The surface this binder covered was mostly greasy: leucines, isoleucines and methionines along two helical stretches of the target, with a few polar and charged side chains among them and loops at the edges. The target was a YbaB/EbfC family nucleoid-associated protein from Bacillota, and the binder was a helical miniprotein of 88 residues.

Target sequence: MFNMGMLMEQIQAEITALQNRLENTTFEGAAHEGKVKAWANGLQMLVALDVSPEIIRGLPPAELSEAVVAACNAALKQARLELNKEIARLTGGNLELGRYPNLD

Starting binder: SNSLFSKGGPATVTEEQFQSLVDLAREFLDQAEEMAEESGDEEALEKVEFLKEILDYAEANPDDPNSFFAIIMIVAYAYEIAQAIENN

Modelled complex:
Amino acid sequence: MFNMGMLMEQIQAEITALQNRLENTTFEGAAHEGKVKAWANGLQMLVALDVSPEIIRGLPPAELSEAVVAACNAALKQARLELNKEIARLTGGNLELGRYPNLD
Amino acid sequence: SNSLFSKGGPATVTEEQFQSLVDLAREFLDQAEEMAEESGDEEALEKVEFLKEILDYAEANPDDPNSFFAIIMIVAYAYEIAQAIENN
Repeated sequence: MFNMGMLMEQIQAEITALQNRLENTTFEGAAHEGKVKAWANGLQMLVALDVSPEIIRGLPPAELSEAVVAACNAALKQARLELNKEIARLTGGNLELGRYPNLD
Repeated sequence: SNSLFSKGGPATVTEEQFQSLVDLAREFLDQAEEMAEESGDEEALEKVEFLKEILDYAEANPDDPNSFFAIIMIVAYAYEIAQAIENN
């Protein structure tokens, strides 16, 4: 008789391992010639923002806001690409069929 | 634990993306089930039925942070079951 409890434990352990791996991997996005930078992790959480002091002093608030959004979106795009790559790896490359939203 | 339906901040998928993944996983499980029935592989059939129960739970609990990842693992397991039957 197949043991369903052992299968559930295996699935739970693999979920935890994947979540930990994604959380501990970071990706950089940049805008305004690299003077605004953001980082996101593989769970698509923003984890850091760095704005050079010269940009703070020299840029109108609206332009600074746009640069921050651009850097964040660039970092999040890299995180989505990594998640898509992990999904493709786990499924033998079959999840790029266009039947699900591409997570990019 | 994070909600999968939070306001589109980091680490979320949309409701449409989540449902598309559920639908895909169900297609993979239906294929694996058909193959297991045709091959007479009772162990594979038991695994598919169990994975369907997990998928039903994940579909009903989109706010559970484990639901998204459970669906991904279900797709992976269903694919492996189908491949093992096909290569036999």

All structures and binding effects described here were predicted by computer, and none was measured. Each round made one or two substitutions in the running best, the top-ranked design up to that point.

Round 1 paired Leu51Val with Tyr77Leu. Leu51, in the binder's second helix, only grazed the target's Ile11. Tyr77, in the third, lay against the target's Leu7, Gln10 and Ile11 and hydrogen-bonded to Gln10 and Glu14. The variant ranked far lower than the start and was dropped. It could not be placed on the target with confidence. Leucine's side chain cannot form tyrosine's hydrogen bonds, which is a plausible cause, although valine, a poor helix former, may have contributed.

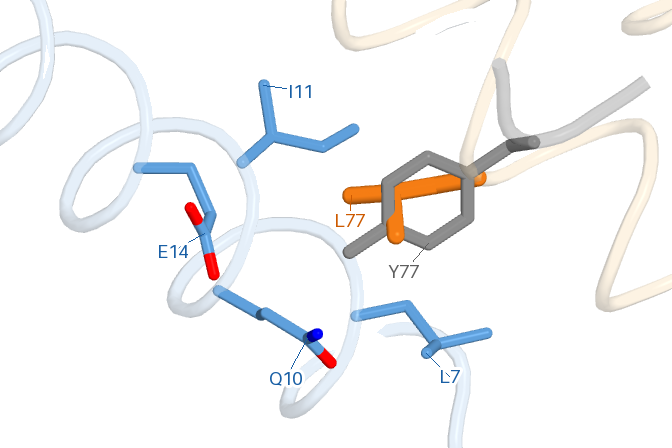
Tyr77Leu, with the old side chain in gray, the new one in orange, and the target's Leu7, Gln10, Ile11 and Glu14 in blue. Only one of the repeated predictions is pictured each time, with dashes for its possible hydrogen bonds; the description keeps to bonds found in a majority of the models.

Round 2 tried Glu80Arg, at a third-helix position where glutamate had no lasting contact with the target. The substitution was predicted to strengthen binding, and this design became the running best. The arginine formed a salt bridge with the target's Glu14, while the binder's Gln17 lost touch with the target's Leu103. Replacing a negative charge with a positive one near an acidic target residue probably explains the gain.

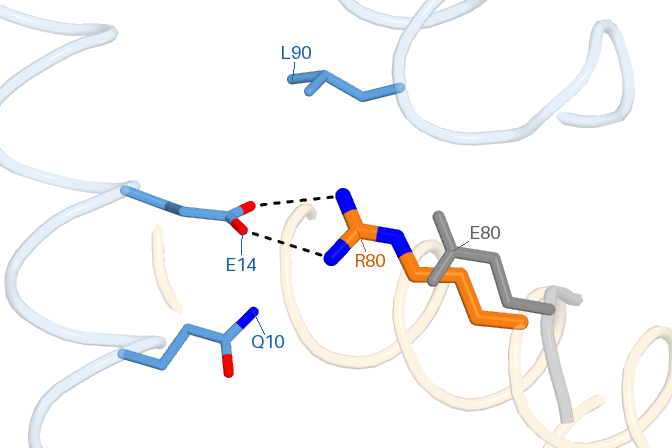
The binder's Glu80Arg beside the target's Gln10, Glu14 and Leu90.

In round 3, Phe28His came with Lys47Val. Phe28, in the first helix, rested on the target's Asn94, and Lys47, in the second, on its Phe2 and Leu7. The ranking hardly moved, and neither was kept. Both new residues retained those partners, and histidine added a hydrogen bond to the Asn94 backbone. Elsewhere some contacts formed and others lapsed, so small gains and losses may have cancelled.

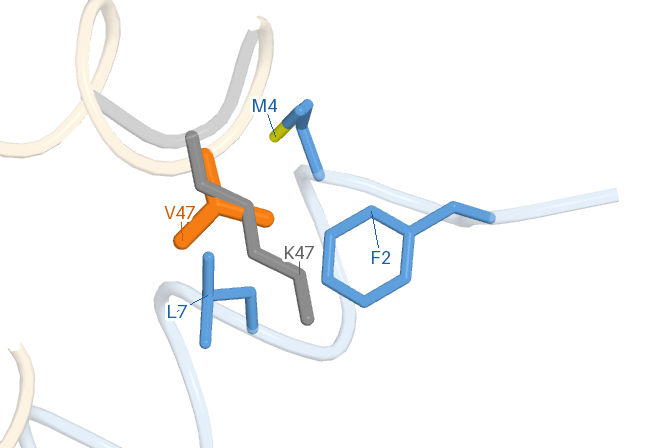
Lys47Val with the target's Phe2, Met4 and Leu7.

Round 4 combined Lys47Glu and Tyr77Arg, replacing the lysine beside the target's Phe2 and Leu7 and the tyrosine that met its Leu7, Gln10, Ile11 and Glu14. Predicted binding weakened sharply, and the pair was discarded. No reliable model of the complex emerged. Glutamate may be a poor neighbor for hydrophobic residues, or arginine may have fitted the tyrosine's site badly, but the two effects could not be separated.

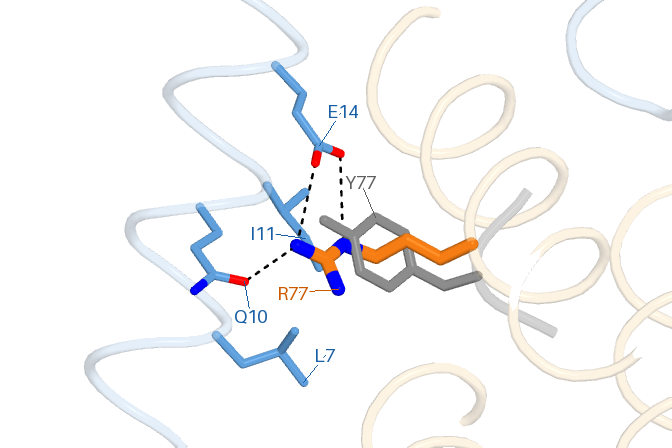
Tyr77Arg among the target's Leu7, Gln10, Ile11 and Glu14.

Round 5 put Lys47Trp and Phe50Leu into the second helix. Lys47 touched the target's Phe2 and Leu7, while Phe50, one turn along, nestled against its Met4, Leu7 and Met8. This design ranked far below the running best and was set aside. Its position on the target was too uncertain to read contacts from. Leucine may have covered the methionine-rich patch less well than an aromatic ring, and the bulky tryptophan may have crowded it.

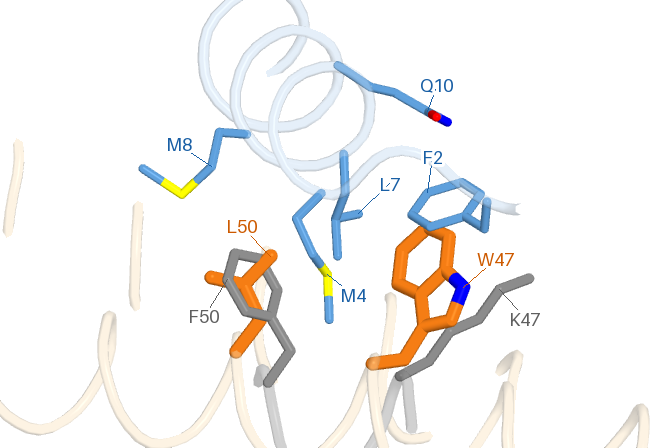
Phe50Leu and Lys47Trp facing the target's Phe2, Met4, Leu7, Met8 and Gln10.

Round 6 tested Lys47Met alone, again at the contact with the target's Phe2 and Leu7. Predicted binding was about the same, so lysine stayed. Methionine touched only Phe2. Lysine's positive charge seemed dispensable here, perhaps because the hydrocarbon part of its side chain did the packing.

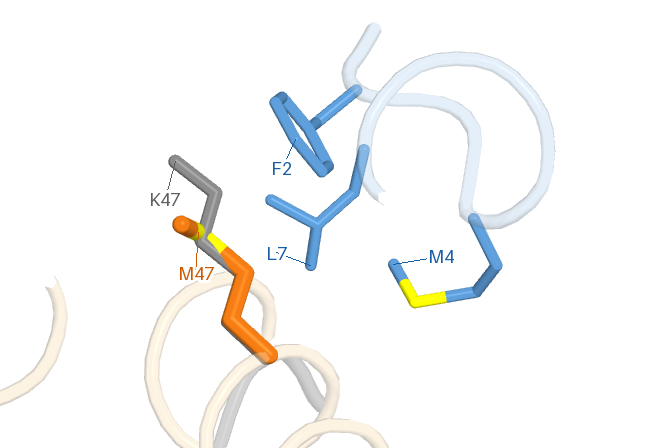
Lys47Met near the target's Phe2, Met4 and Leu7.

Round 7 made Leu21Ala in the first helix, where leucine leaned on Leu95 in a target loop. The variant ranked level with the running best and was not adopted. Alanine made no consistent contact with the target. Meanwhile the binder's Phe69 picked up the target's Leu43, and the binder's Pro10 left the target's Gln44. Leu21's contact apparently contributed little, possibly because the binder's Leu24 also covered Leu95.

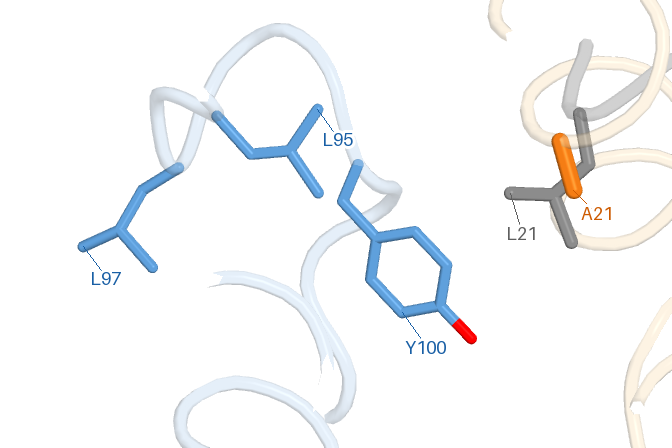
Leu21Ala with the target's Leu95, Leu97 and Tyr100.

Round 8 brought Ile72Ala and Ala76Gly to the third helix, where the original residues met the target's Ile87 and Leu90, respectively. Together they were predicted to weaken binding and were not retained. The binder shifted, leaving Ala72 against Leu90 and Gly76 just brushing Leu90 and Thr91. Some new contacts appeared, but the binder's Phe69 lost the target's Ile15 and Gln19, and the binder's Met73 lost the target's Leu18. Smaller side chains probably left the hydrophobic interface underfilled, and glycine may also have loosened the helix.

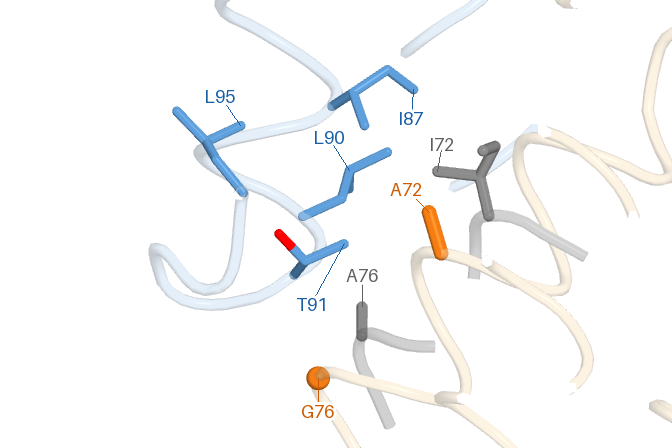
Ile72Ala and Ala76Gly opposite the target's Ile87, Leu90, Thr91 and Leu95.

Round 9 changed the first helix with Gln17Glu and Leu24Gln. Gln17 had no stable partner on the target, and Leu24 sat against the target's Leu95. The result ranked far higher and became the running best, carrying both substitutions forward alongside Glu80Arg.

Glu17 formed a salt bridge with the target's own Arg80 and lay against its Leu97. Gln24 still touched Leu95 and added a hydrogen bond to the backbone of the target's Glu96. Packing also rearranged elsewhere, with the binder's Leu21 reaching Leu97, for example. Loops often leave backbone groups free to pair with a side-chain amide, so both new polar links plausibly helped, though neither substitution was tested alone.

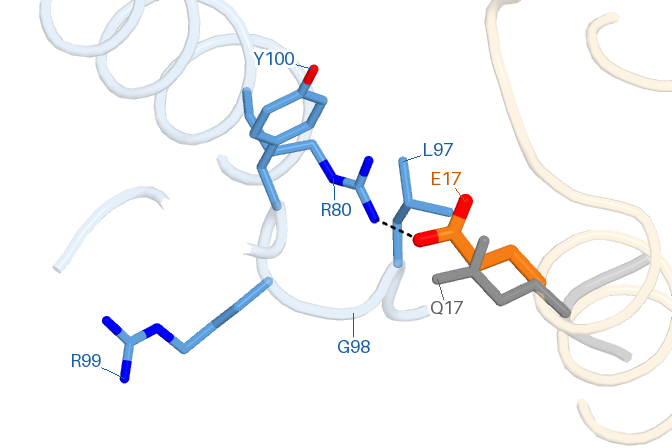
Gln17Glu with the target's Arg80, Leu97, Gly98, Arg99 and Tyr100.

Round 10 joined Lys47Met to Asn66Ser. Lys47 still met the target's Phe2 and Leu7, and Asn66, in the third helix, skimmed its Ile15 and Gln19. There was no appreciable change in rank, and the running best stood. Methionine held both of lysine's contacts, while serine only brushed Ile15, suggesting that position 66 bore little of the load.

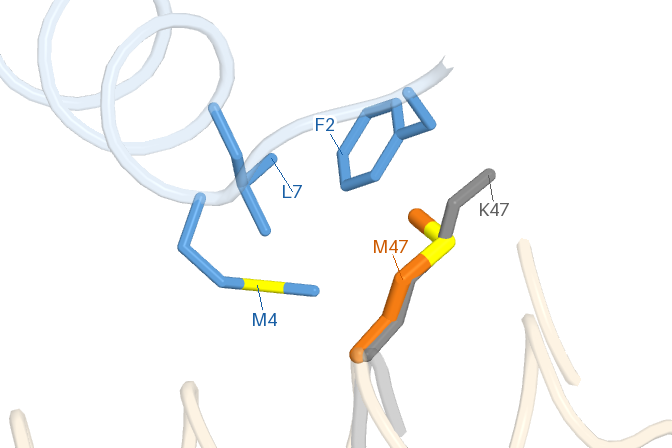
Lys47Met alongside the target's Phe2, Met4 and Leu7.

Round 11 introduced Thr12Leu into a binder loop, where the threonine's backbone hydrogen-bonded to the target's Gln44. It left predicted binding essentially unchanged and was not kept. In place of that bond, leucine settled against the target's Leu43, and the binder's Pro10 reached the target's Met45. This looked like an even trade of a polar contact for hydrophobic ones.

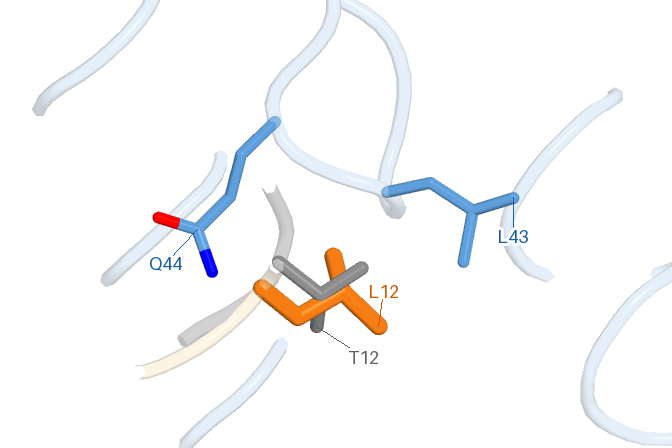
Thr12Leu beside the target's Leu43 and Gln44.

Round 12 combined Leu21Phe and Phe69Arg. Leu21 touched the target's Leu95 and Leu97, while Phe69, in the third helix, sat among its Ile15, Leu18, Gln19 and Leu43. The design ranked lower and was dropped. Phe21 extended its contacts to the target's Ile87 and Glu96. Arg69 kept Leu18 and Gln19 and hydrogen-bonded to the latter, but lost Ile15 and Leu43. A charge in this largely hydrophobic site may have cost more than the bond returned, although a penalty from Phe21 could not be excluded.

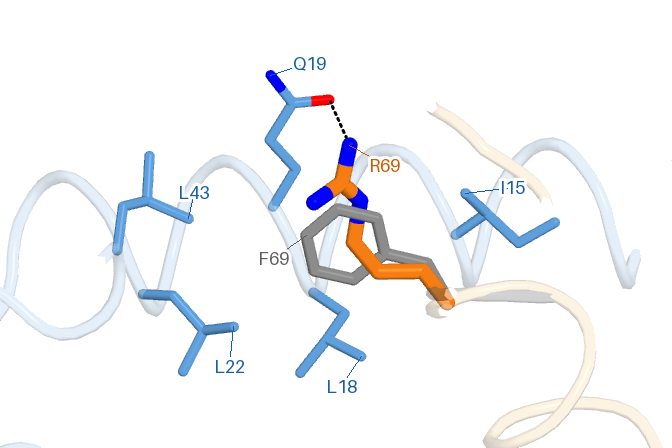
Phe69Arg among the target's Ile15, Leu18, Gln19, Leu22 and Leu43.

Round 13 tried Glu43Asp in the binder's second helix, where glutamate lay against the target's Phe2. The two designs ranked about equally, and glutamate remained. The shorter aspartate scarcely reached Phe2, implying that this contact counted for little.

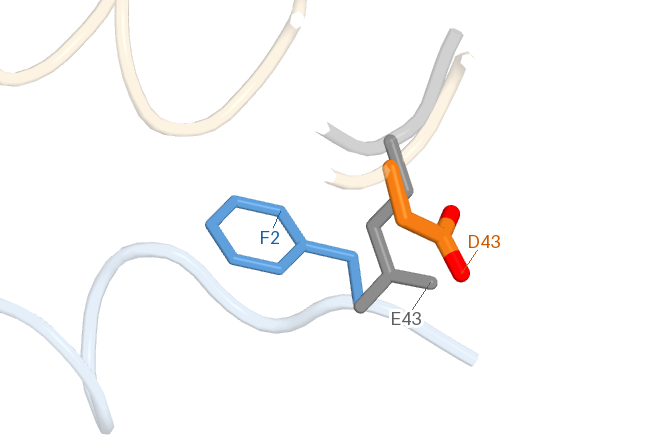
The binder's Glu43Asp next to the target's Phe2.

Round 14 made the single substitution Tyr77Lys. The tyrosine contacted the target's Leu7, Ile11 and Glu14, with hydrogen bonds to Gln10 and Glu14. Predicted binding held roughly steady, and the running best kept its tyrosine. Lysine gave up Ile11 but touched Leu7, hydrogen-bonded to Gln10 and formed a salt bridge with Glu14. Preserving those polar partners may have made up for the missing ring. Arginine had fared much worse here, but with Lys47Glu and in an earlier design, so the two were not directly comparable.

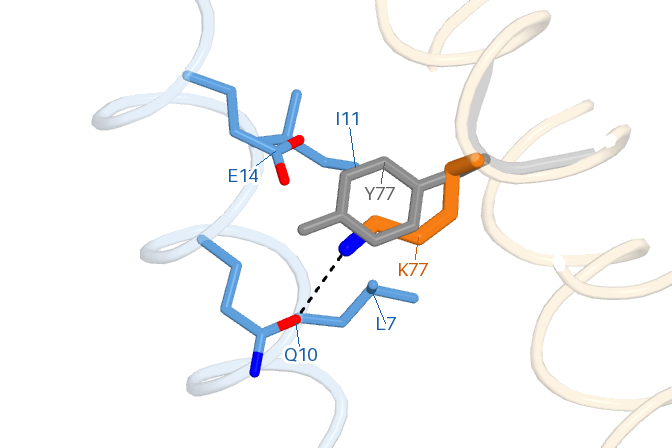
Tyr77Lys with the target's Leu7, Gln10, Ile11 and Glu14.

Round 15 applied Lys47Met by itself to the running best, whose lysine rested on the target's Phe2 and Leu7. The rank was much as before, and the substitution was not carried forward. Methionine kept both contacts, consistent with a site that uses a hydrocarbon chain and has no need of a positive charge.

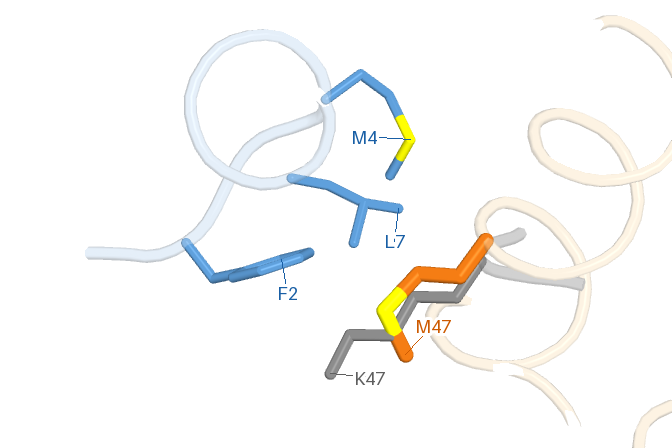
Lys47Met and the target's Phe2, Met4 and Leu7.

Round 16 paired Ala25Tyr with Arg80Lys. Ala25, in the first helix, made only glancing contact with the target's Leu95, and the binder's Arg80 held the salt bridge to the target's Glu14. The pair was predicted to weaken binding greatly and was rejected. No trustworthy bound arrangement was found. Tyrosine may have been too large for alanine's space, or lysine may have paired less well with Glu14 despite keeping the charge.

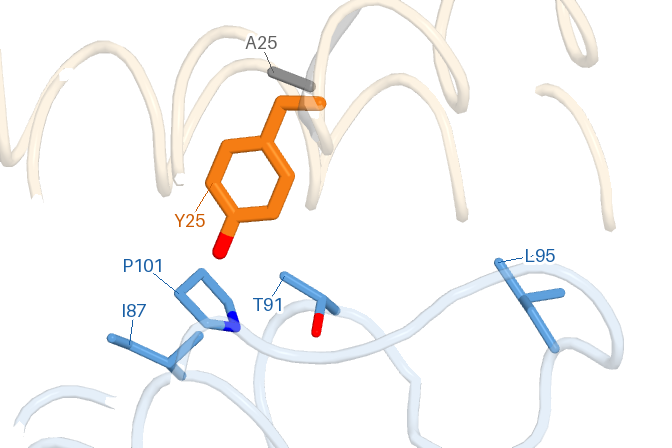
Ala25Tyr near the target's Ile87, Thr91, Leu95 and Pro101.

The best design overall was the one from round 9, carrying Gln17Glu, Leu24Gln and Glu80Arg. It ranked far higher than the start, and its interface was predicted with confidence.

Final binder: SNSLFSKGGPATVTEEEFQSLVDQAREFLDQAEEMAEESGDEEALEKVEFLKEILDYAEANPDDPNSFFAIIMIVAYAYRIAQAIENN

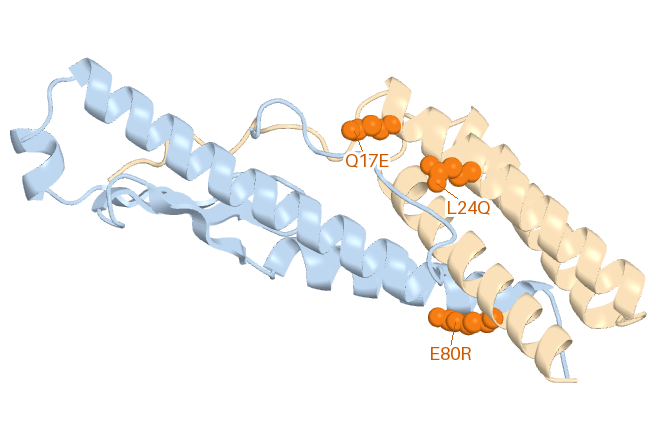
The final complex, with the target in pale blue, the binder in pale orange, and side chains that differ from the start as orange spheres.

For this target, the predictions favored a hydrophobic center flanked by well-matched polar groups. In the center, the binder's Phe50 covered the target's Met4, Leu7 and Met8, while its Phe69, Ile72 and Ala76 covered the target's Ile15, Leu18, Ile87 and Leu90. Binder position 77 appeared to need a side chain that could both rest on the target's Leu7 and bond to its Gln10 and Glu14, as tyrosine and lysine did. Around these, the predictions favored arginine at binder position 80 facing the target's Glu14 and, as a pair, glutamate at 17 facing the target's Arg80 and glutamine at 24 reaching the loop backbone.

Binder positions 12, 21, 28, 43 and 66 tolerated some change, and 47 accepted valine or methionine. The changes to avoid all came in pairs, so each is only a suspect: shrinking 50, 51, 72 or 76, putting a charge at 69, using leucine or arginine at 77, placing glutamate or tryptophan at 47, and combining a bulky residue at 25 with lysine at 80.